The target was a Fido domain-containing protein: MSTDREIVWLTSDLVQAFHAQQLKLFGGPPGIRDEGALESALGRPVNRVAYAEEAEVDLAELAAAYAFGIAKNHPFIDGNKRAALLALVTFLGLNDLDFLADEAEAVVMIRSLAAGEIDESGLTRWIRDNWPA

The starting binder was a nanobody, numbered sequentially along its chain: EVQLVESGGGLVQPGGSLRLSCAASGSFSDFDILAWYRQAPGKGRELVAGIFFGDETVYADSVKGRFTISRDNAKNTLYLQMNSLRPEDTAVYYCAFLRPPSLPSPGRTYWGQGTLVTVSS

Predicted complex (target, then binder):
């Protein structure tokens, strides 16, 4: 029997709270560079599901969409790569999936995504390869 | 390990009030985000109210002015006071305590079992 769960989405307030906390821990100038860019990034995975007709979109794909949107849209003045990673991991955690990737590898993946060296599909595959046990 | 137990749900008429409680088996100091979510039939689970990083309260637009989140640190209990209830507020209400990841340590989200709130005449 399939028990499809409704998706728990990130909100702008939650992402901003995580971002601000990261700046407290690691430094960097605070603030949002582009509010529209943040809203667009957070809407990306929601729109993905809204336009999909079947269960073709899984949680790894949605987590990657969050990370891609933040890393590419660069909504914050600083800390966008860390915010992208936190959004990915937090989204999976809210949906009861413990993502257990190596920290150094996760940093490399997000840097590669931001540099255009991997695409959203590549990040999705990496998330699936680290899918929790 | 933390266990969360919600209570206070029930059947109430429109315009009525309920107070939800979420008792935690551990200290709030381990969590950066304390929140109430709800899930109406056929819908996704949505954030209702939260206390972020010890000081910022956040409310969904649909509940602002009617709901108040609060906590009692001595009892490790999170509360949601719900006033002026509407049929649209009918849902299972969940508390959630979040500790974001601090790599290499994975983050953790703990959910309660939920308490049903039905607003109907």
């Amino acid at each position: 029997m399939s028990t499809d769960r409704e998706i728990v989405w990130l909100t702008s307030d939650l992402v901003q709270a995580f971002h601000a906390q990261q700046l407290k821990l690691f430094g960097g100038p605070p603030g949002i560079r582009d509010e529209g860019a943040l809203e667009s990034a957070l809407g990306r995975p929601v729109n993905r599901v809204a336009y999909a007709e079947e269960a073709e979109v899984d949680l790894a794909e949605l987590a990657a969409a969050y990370a891609f949107g933040i890393a590419k849209n660069h909504p914050f003045i600083d800390g966008n790569k860390r915010a992208a990673l936190l959004a990915l991991v937090t989204f999976l955690g809210l949906n009861d999936l413990d993502f257990l990737a190596d920290e150094a590898e996760a940093v490399v993946m997000i840097r590669s995504l931001a540099a255009g060296e991997i695409d959203e599909s590549g990040l999705t595959r990496w998330i699936r390869d680290n899918w929790p046990a | 390990e933390v266990q969360l137990v919600e209570s206070g749900g029930g059947l109430v008429q429109p315009g009525g009030s309920l107070r939800l409680s979420c008792a935690a088996s551990g200290s709030f100091s381990d969590f950066d985000i304390l929140a109430w979510y709800r899930q109406a039939p056929g819908k996704g689970r949505e954030l209702v109210a939260g206390i972020f990083f010890g000081d910022e309260t956040v409310y969904a637009d649909s509940v602002k002015g009617r709901f108040t989140i609060s906590r009692d640190n001595a009892k490790n209990t999170l509360y949601l006071q719900m006033n002026s209830l509407r049929p649209e507020d009918t849902a299972v209400y969940y508390c959630a305590f979040l500790r974001p990841p601090s790599l290499p340590s994975p983050g953790r989200t703990y959910w309660g079992q939920g308490t049903l709130v039905t607003v109907s005449s």

All structures and effects described here are computed predictions, untested by experiment.

The takeaway for the first mutant, L103Q, was that predicted binding held steady. In the binder's CDR3 loop, L103 had rested against target L85 and E103. Glutamine kept only the E103 contact, suggesting that the hydrophobic contact with L85 was dispensable here. The starting design remained the running best.

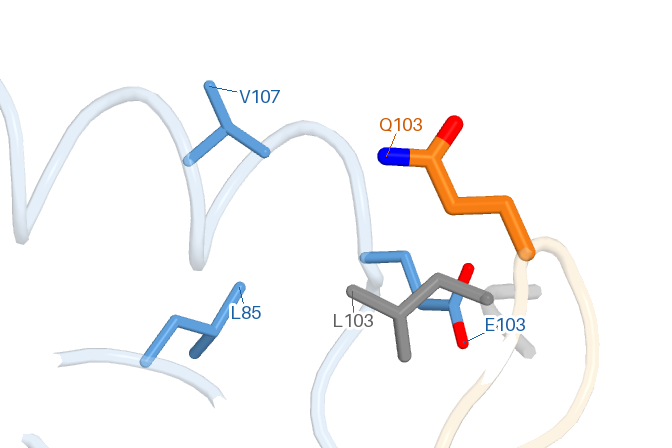
Binder mutation L103Q, with the old side chain gray, the new one orange, and target L85, E103 and V107 blue. In every panel, a dashed line is a polar contact in that particular model; the text counts only contacts that most of the models share.

When the binder took on R108H, its modelled engagement with the target was preserved. This CDR3 arginine had formed a salt bridge with target D98, and histidine made a hydrogen bond to it instead. Either polar partner apparently served, and the mutation was not kept.

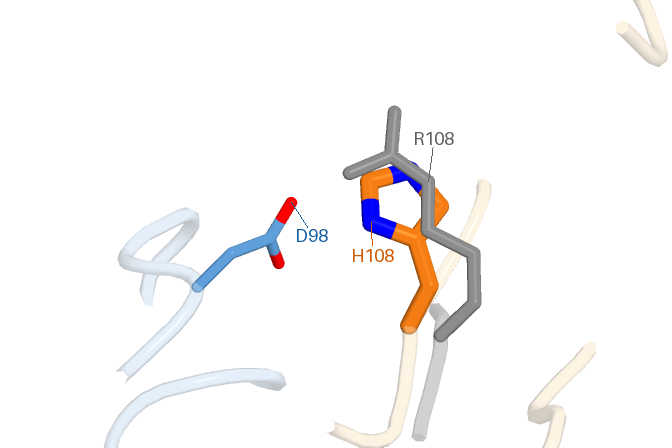
Binder mutation R108H with target D98.

One would have expected the F52R/R108Y mutant to bind far more weakly than the running best. F52, in CDR2, had lain against target D13, L14 and A17, but the mutant could not be placed reliably on the target. A long, charged arginine may have suited that partly hydrophobic patch poorly, although tyrosine at 108 could also have been responsible. Both mutations were discarded.

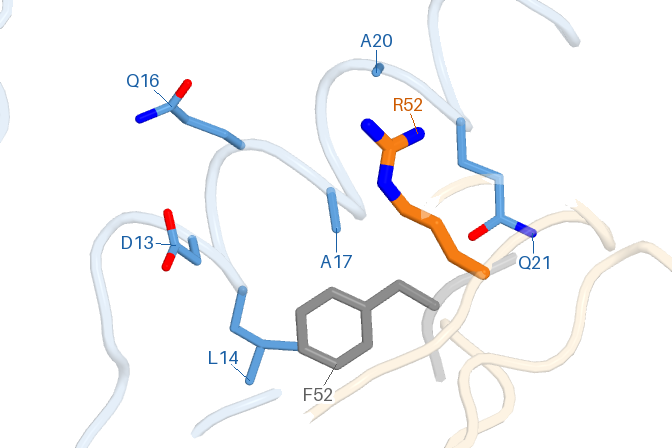
Binder mutation F52R with target D13, L14, Q16, A17, A20 and Q21.

Consider S105L with T109V, which together improved predicted binding. Both lay in CDR3, where position 105 made no lasting contact before or after. T109 had touched target L94, and valine reached G93 as well. Valine replaces threonine's hydroxyl with a methyl group, plausibly a better match for this nonpolar stretch of helix. However, the binder also shifted, separating its F52 from target D13 and its F53 from target A17, and neither mutation could be credited alone. The pair entered the running best.

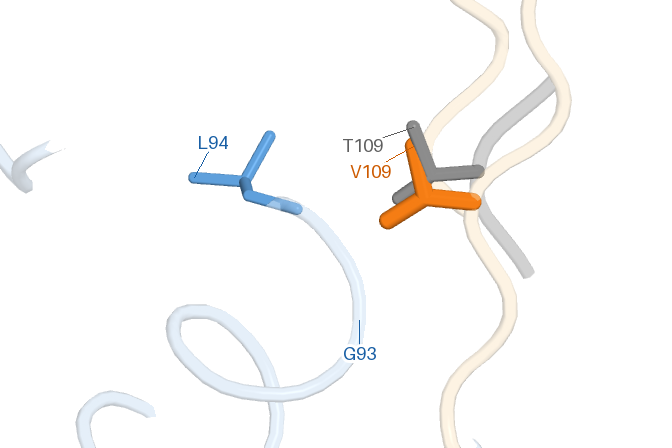
Binder mutation T109V with target G93 and L94.

The S102T mutant was predicted to bind about equally well. Neither serine nor threonine at this CDR3 position engaged the target consistently, so the added methyl group presumably had little to act on. Serine stayed.

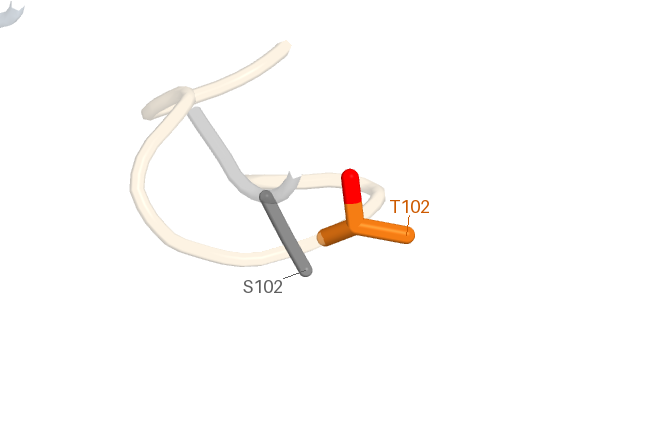
Binder mutation S102T, with no target residue near enough to be drawn.

As a result of V109I, computed affinity fell sharply. Valine had fitted against target G93 and L94, whereas the isoleucine mutant had no dependable binding arrangement. Because isoleucine is also hydrophobic and only one carbon larger, the result suggested a tight limit on size or shape. Valine was retained.

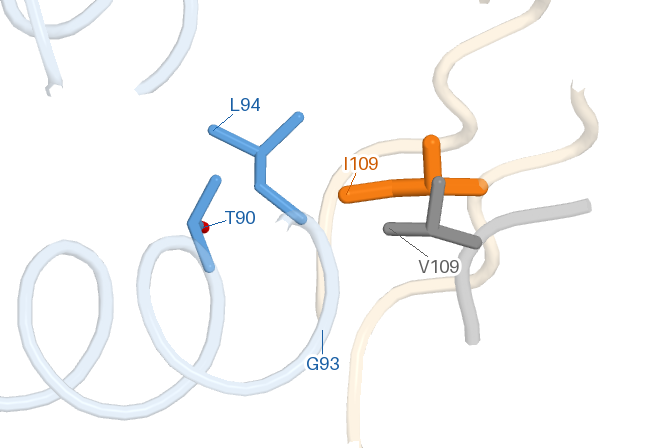
Binder mutation V109I with target T90, G93 and L94.

For F31Y, the takeaway was little change in predicted binding. In CDR1, F31 had lacked a stable partner, while tyrosine made a backbone-mediated hydrogen bond with target Q21 and leaned on L25. New contacts need not bring a net gain, perhaps because polar groups must give up water to form them. The mutation was set aside.

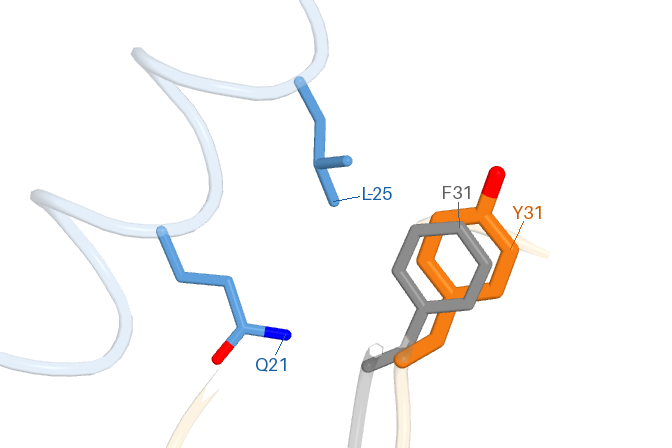
Binder mutation F31Y with target Q21 and L25.

When the binder took on L103M and G107L in CDR3, its expected engagement was maintained. Methionine touched target E103 as leucine had. G107 had only grazed target V89, and leucine there settled against V89 and T90. The contacts did not explain why this extra packing brought no benefit, and the running best stood.

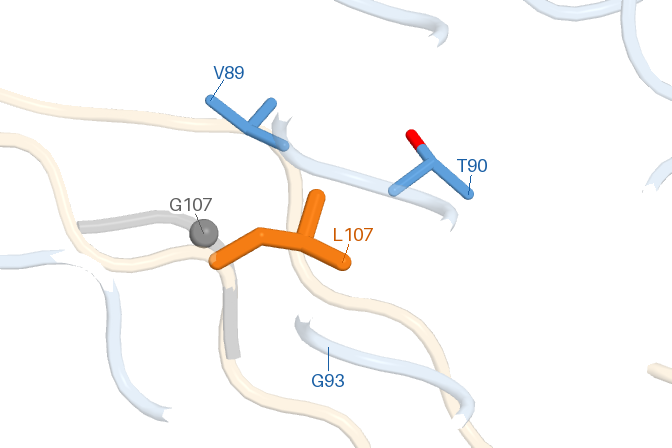
Binder mutation G107L with target V89, T90 and G93.

One would have expected the V58D mutant to bind more weakly than the running best. V58, in CDR2, had rested against target D13, so aspartate brought like charges together. Their repulsion probably outweighed the contacts that binder F53 gained with target A17 and F18. The mutation was dropped.

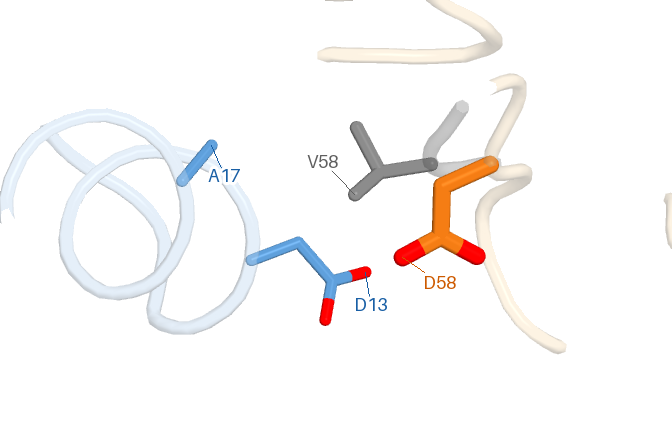
Binder mutation V58D with target D13 and A17.

Consider next D30Y, which greatly worsened predicted binding. D30, in CDR1, had made no persistent target contact, yet the mutant found no convincing position on the target. The contacts offered no explanation, though an effect on loop shape was possible. Aspartate stayed.

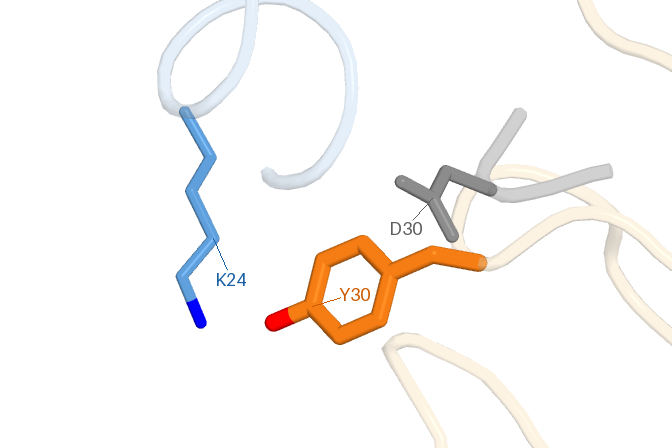
Binder mutation D30Y with target K24.

The F31W/F52S mutant bound about equally well, according to the prediction. Position 31 remained without a steady partner. F52 had covered target L14 and A17, whereas serine merely brushed Q21. The binder shifted, bringing its I33 against target A17 and its L98 and P100 against target F18, which may have compensated for the missing ring. Neither mutation was carried forward.

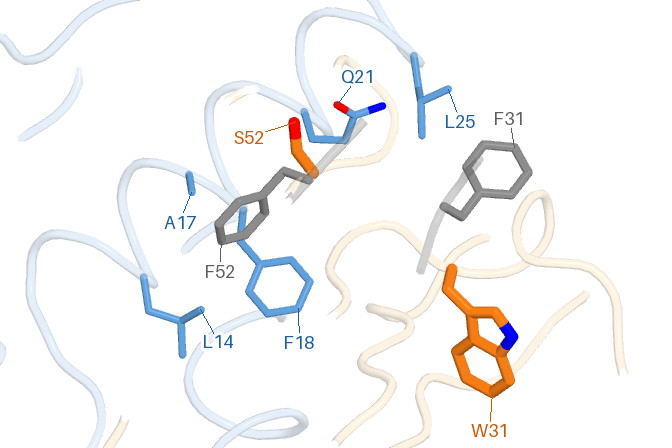
Binder mutations F52S and F31W with target L14, A17, F18, Q21 and L25.

As a result of L98E and V109T, modelled affinity dropped steeply. Both original CDR3 residues had contacted target L94, with V109 also meeting G93, and no reliable complex emerged without them. The starting design had accommodated T109, so a charged glutamate facing a leucine seemed the likelier cause, although this mutant did not isolate it. The pair was rejected.

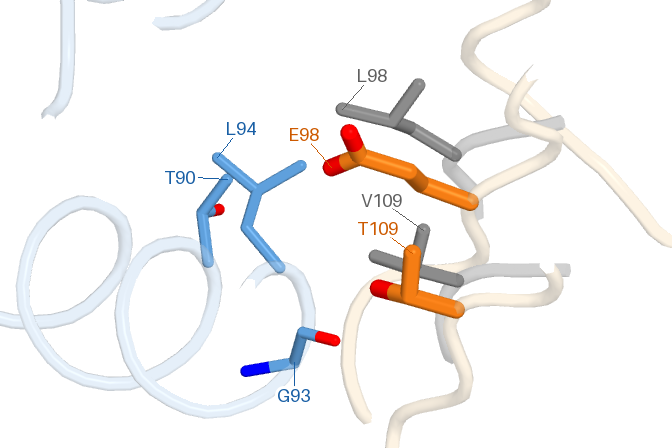
Binder mutations V109T and L98E with target T90, G93 and L94.

The takeaway for F31I with L98P was that predicted binding deteriorated. Position 31 again had no lasting contact. Proline gave up the contact between L98 and target L94, and binder L103 parted from target E103. Lost hydrophobic packing or a constrained CDR3 backbone could have accounted for this, though F31I may have contributed. Neither was kept.

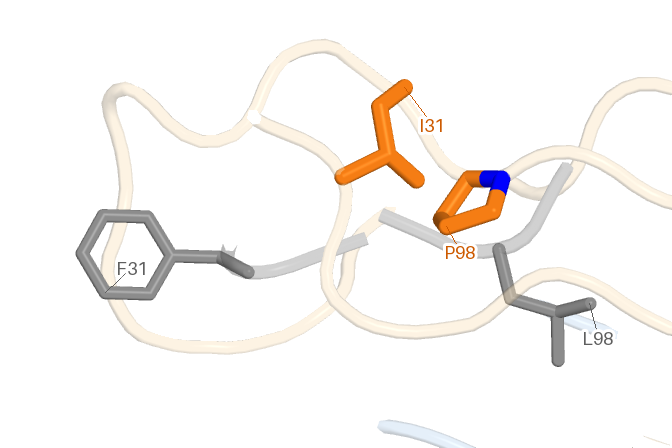
Binder mutations F31I and L98P, with the old binder overlaid on the new pose and no target residue near enough to be drawn.

When the binder took on D30T and V109K, its computed engagement was severely impaired. D30 had no regular partner, V109 had sat against target G93 and L94, and the mutant's placement was uncertain. A long, charged lysine seemed ill suited to that nonpolar site, but both positions had already proved sensitive separately. The running best was unchanged.

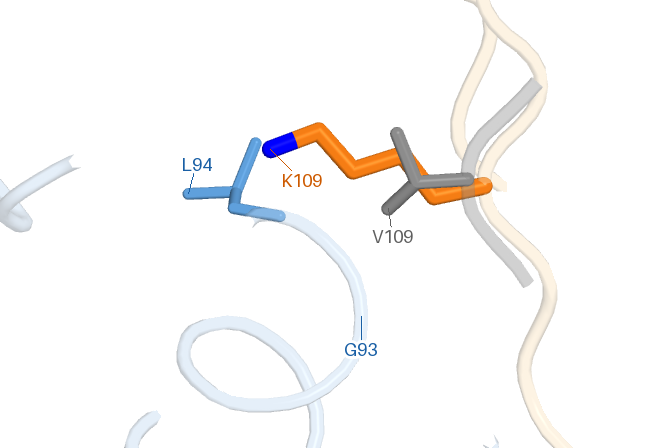
Binder mutation V109K, overlaid on the earlier design's pose, with target G93 and L94.

One would have expected the D32L mutant to bind much less tightly than the running best. Like D30, this CDR1 aspartate had made no sustained target contact, yet replacing it left no trustworthy model of the complex. The contacts did not account for the loss, and D32 was retained.

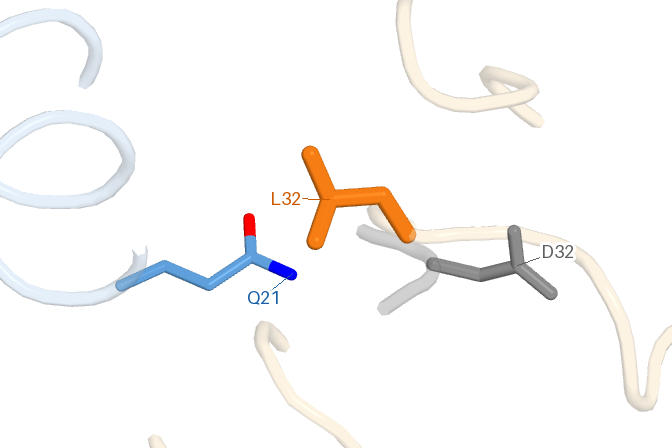
Binder mutation D32L with target Q21.

Consider I33L with E56D, which improved predicted binding. In CDR1, I33 had only skimmed target L14, while the differently branched leucine lay against F18. In CDR2, the shorter aspartate preserved glutamate's salt bridge to target K24 and added a hydrogen bond to Q21. Binder V58 also gained contact with target A17, while binder F53 left Q21. Better hydrophobic fit, better polar geometry or both may have helped, and both mutations joined the running best.

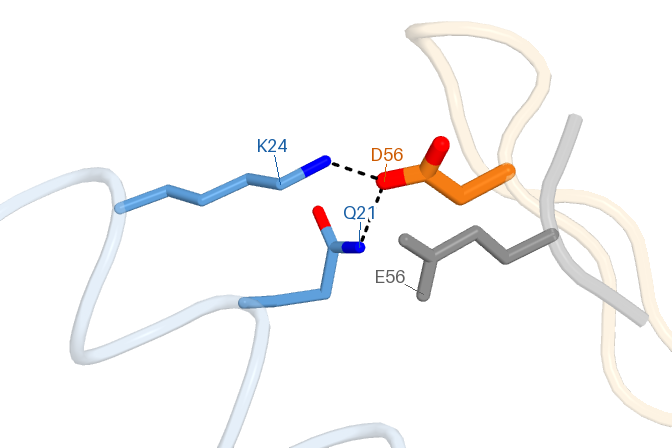
Binder mutation E56D with target Q21 and K24.

The D56T/P104K mutant was predicted to bind about as well as that design. Threonine hydrogen-bonded to target Q21 and K24, giving up the salt bridge, and lysine in CDR3 lost proline's contact with target E103. As the binder shifted, its V58 met target L14, its G107 formed a backbone-to-backbone hydrogen bond with target F99, and its P101 left target L86. Gains and losses apparently balanced, and the pair was not adopted.

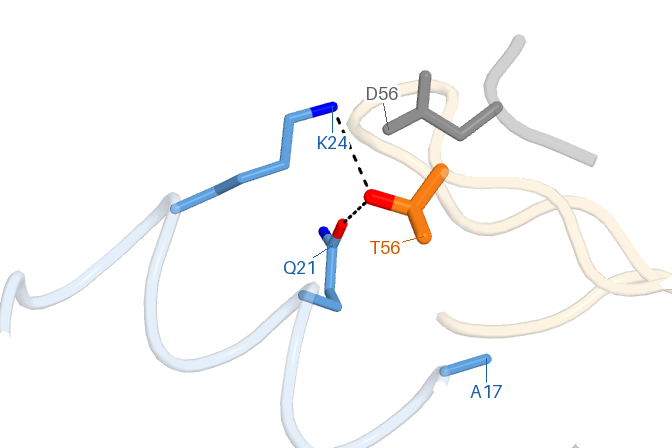
Binder mutation D56T with target A17, Q21 and K24.

As a result of P101L, predicted affinity increased. This CDR3 proline had contacted target L86 and V89. Leucine kept L86 and exchanged V89 for F18 and Q21. Its longer nonpolar side chain probably bridged these helical surfaces more effectively, and the mutant became the running best.

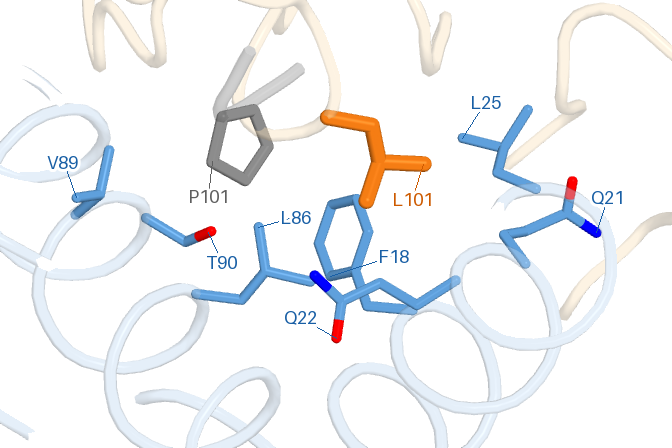
Binder mutation P101L with target residues including F18, Q21, L86 and V89.

The best design overall carried I33L, E56D, P101L, S105L and T109V. It was predicted to bind far better than the starting nanobody, with a confidently modelled interface.

Its sequence was: EVQLVESGGGLVQPGGSLRLSCAASGSFSDFDLLAWYRQAPGKGRELVAGIFFGDDTVYADSVKGRFTISRDNAKNTLYLQMNSLRPEDTAVYYCAFLRPLSLPLPGRVYWGQGTLVTVSS

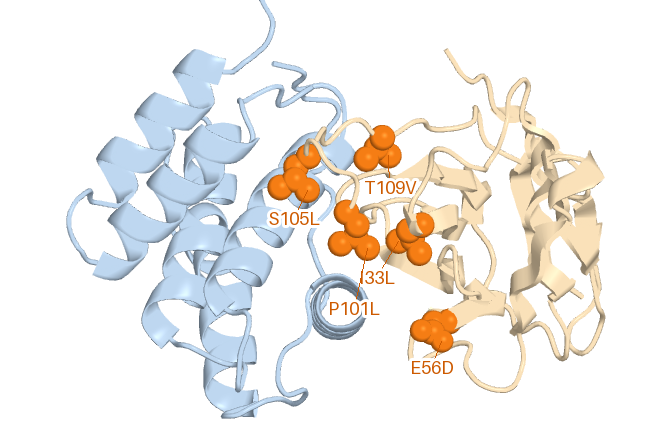
The whole final complex, with the target pale blue, the binder pale orange and side chains that differ from the start shown as orange spheres.

The predictions favored a mainly hydrophobic interface with this target. Around target F18 lay binder L33, F52, P100 and L101, and leucine at 101 was the only improvement traced to a single mutation. Around target L94 lay binder L98 and V109, supported by framework Y37 and W111. Here the preference appeared to be for leucine at 98 and a compact nonpolar residue at 109. In the final complex, binder L105 also reached target L85 and E103, while the framework covered target V8 and L14.

At binder position 56, the predictions favored a short polar partner for target Q21 and K24, and at 58 they preferred valine to an acid facing target D13. They argued against enlarging V109 or replacing D30 or D32 with bulky hydrophobic residues, despite those aspartates' lack of steady contacts. Less certainly, since the evidence came from paired mutations, they also argued against arginine at 52, glutamate or proline at 98, and lysine at 109.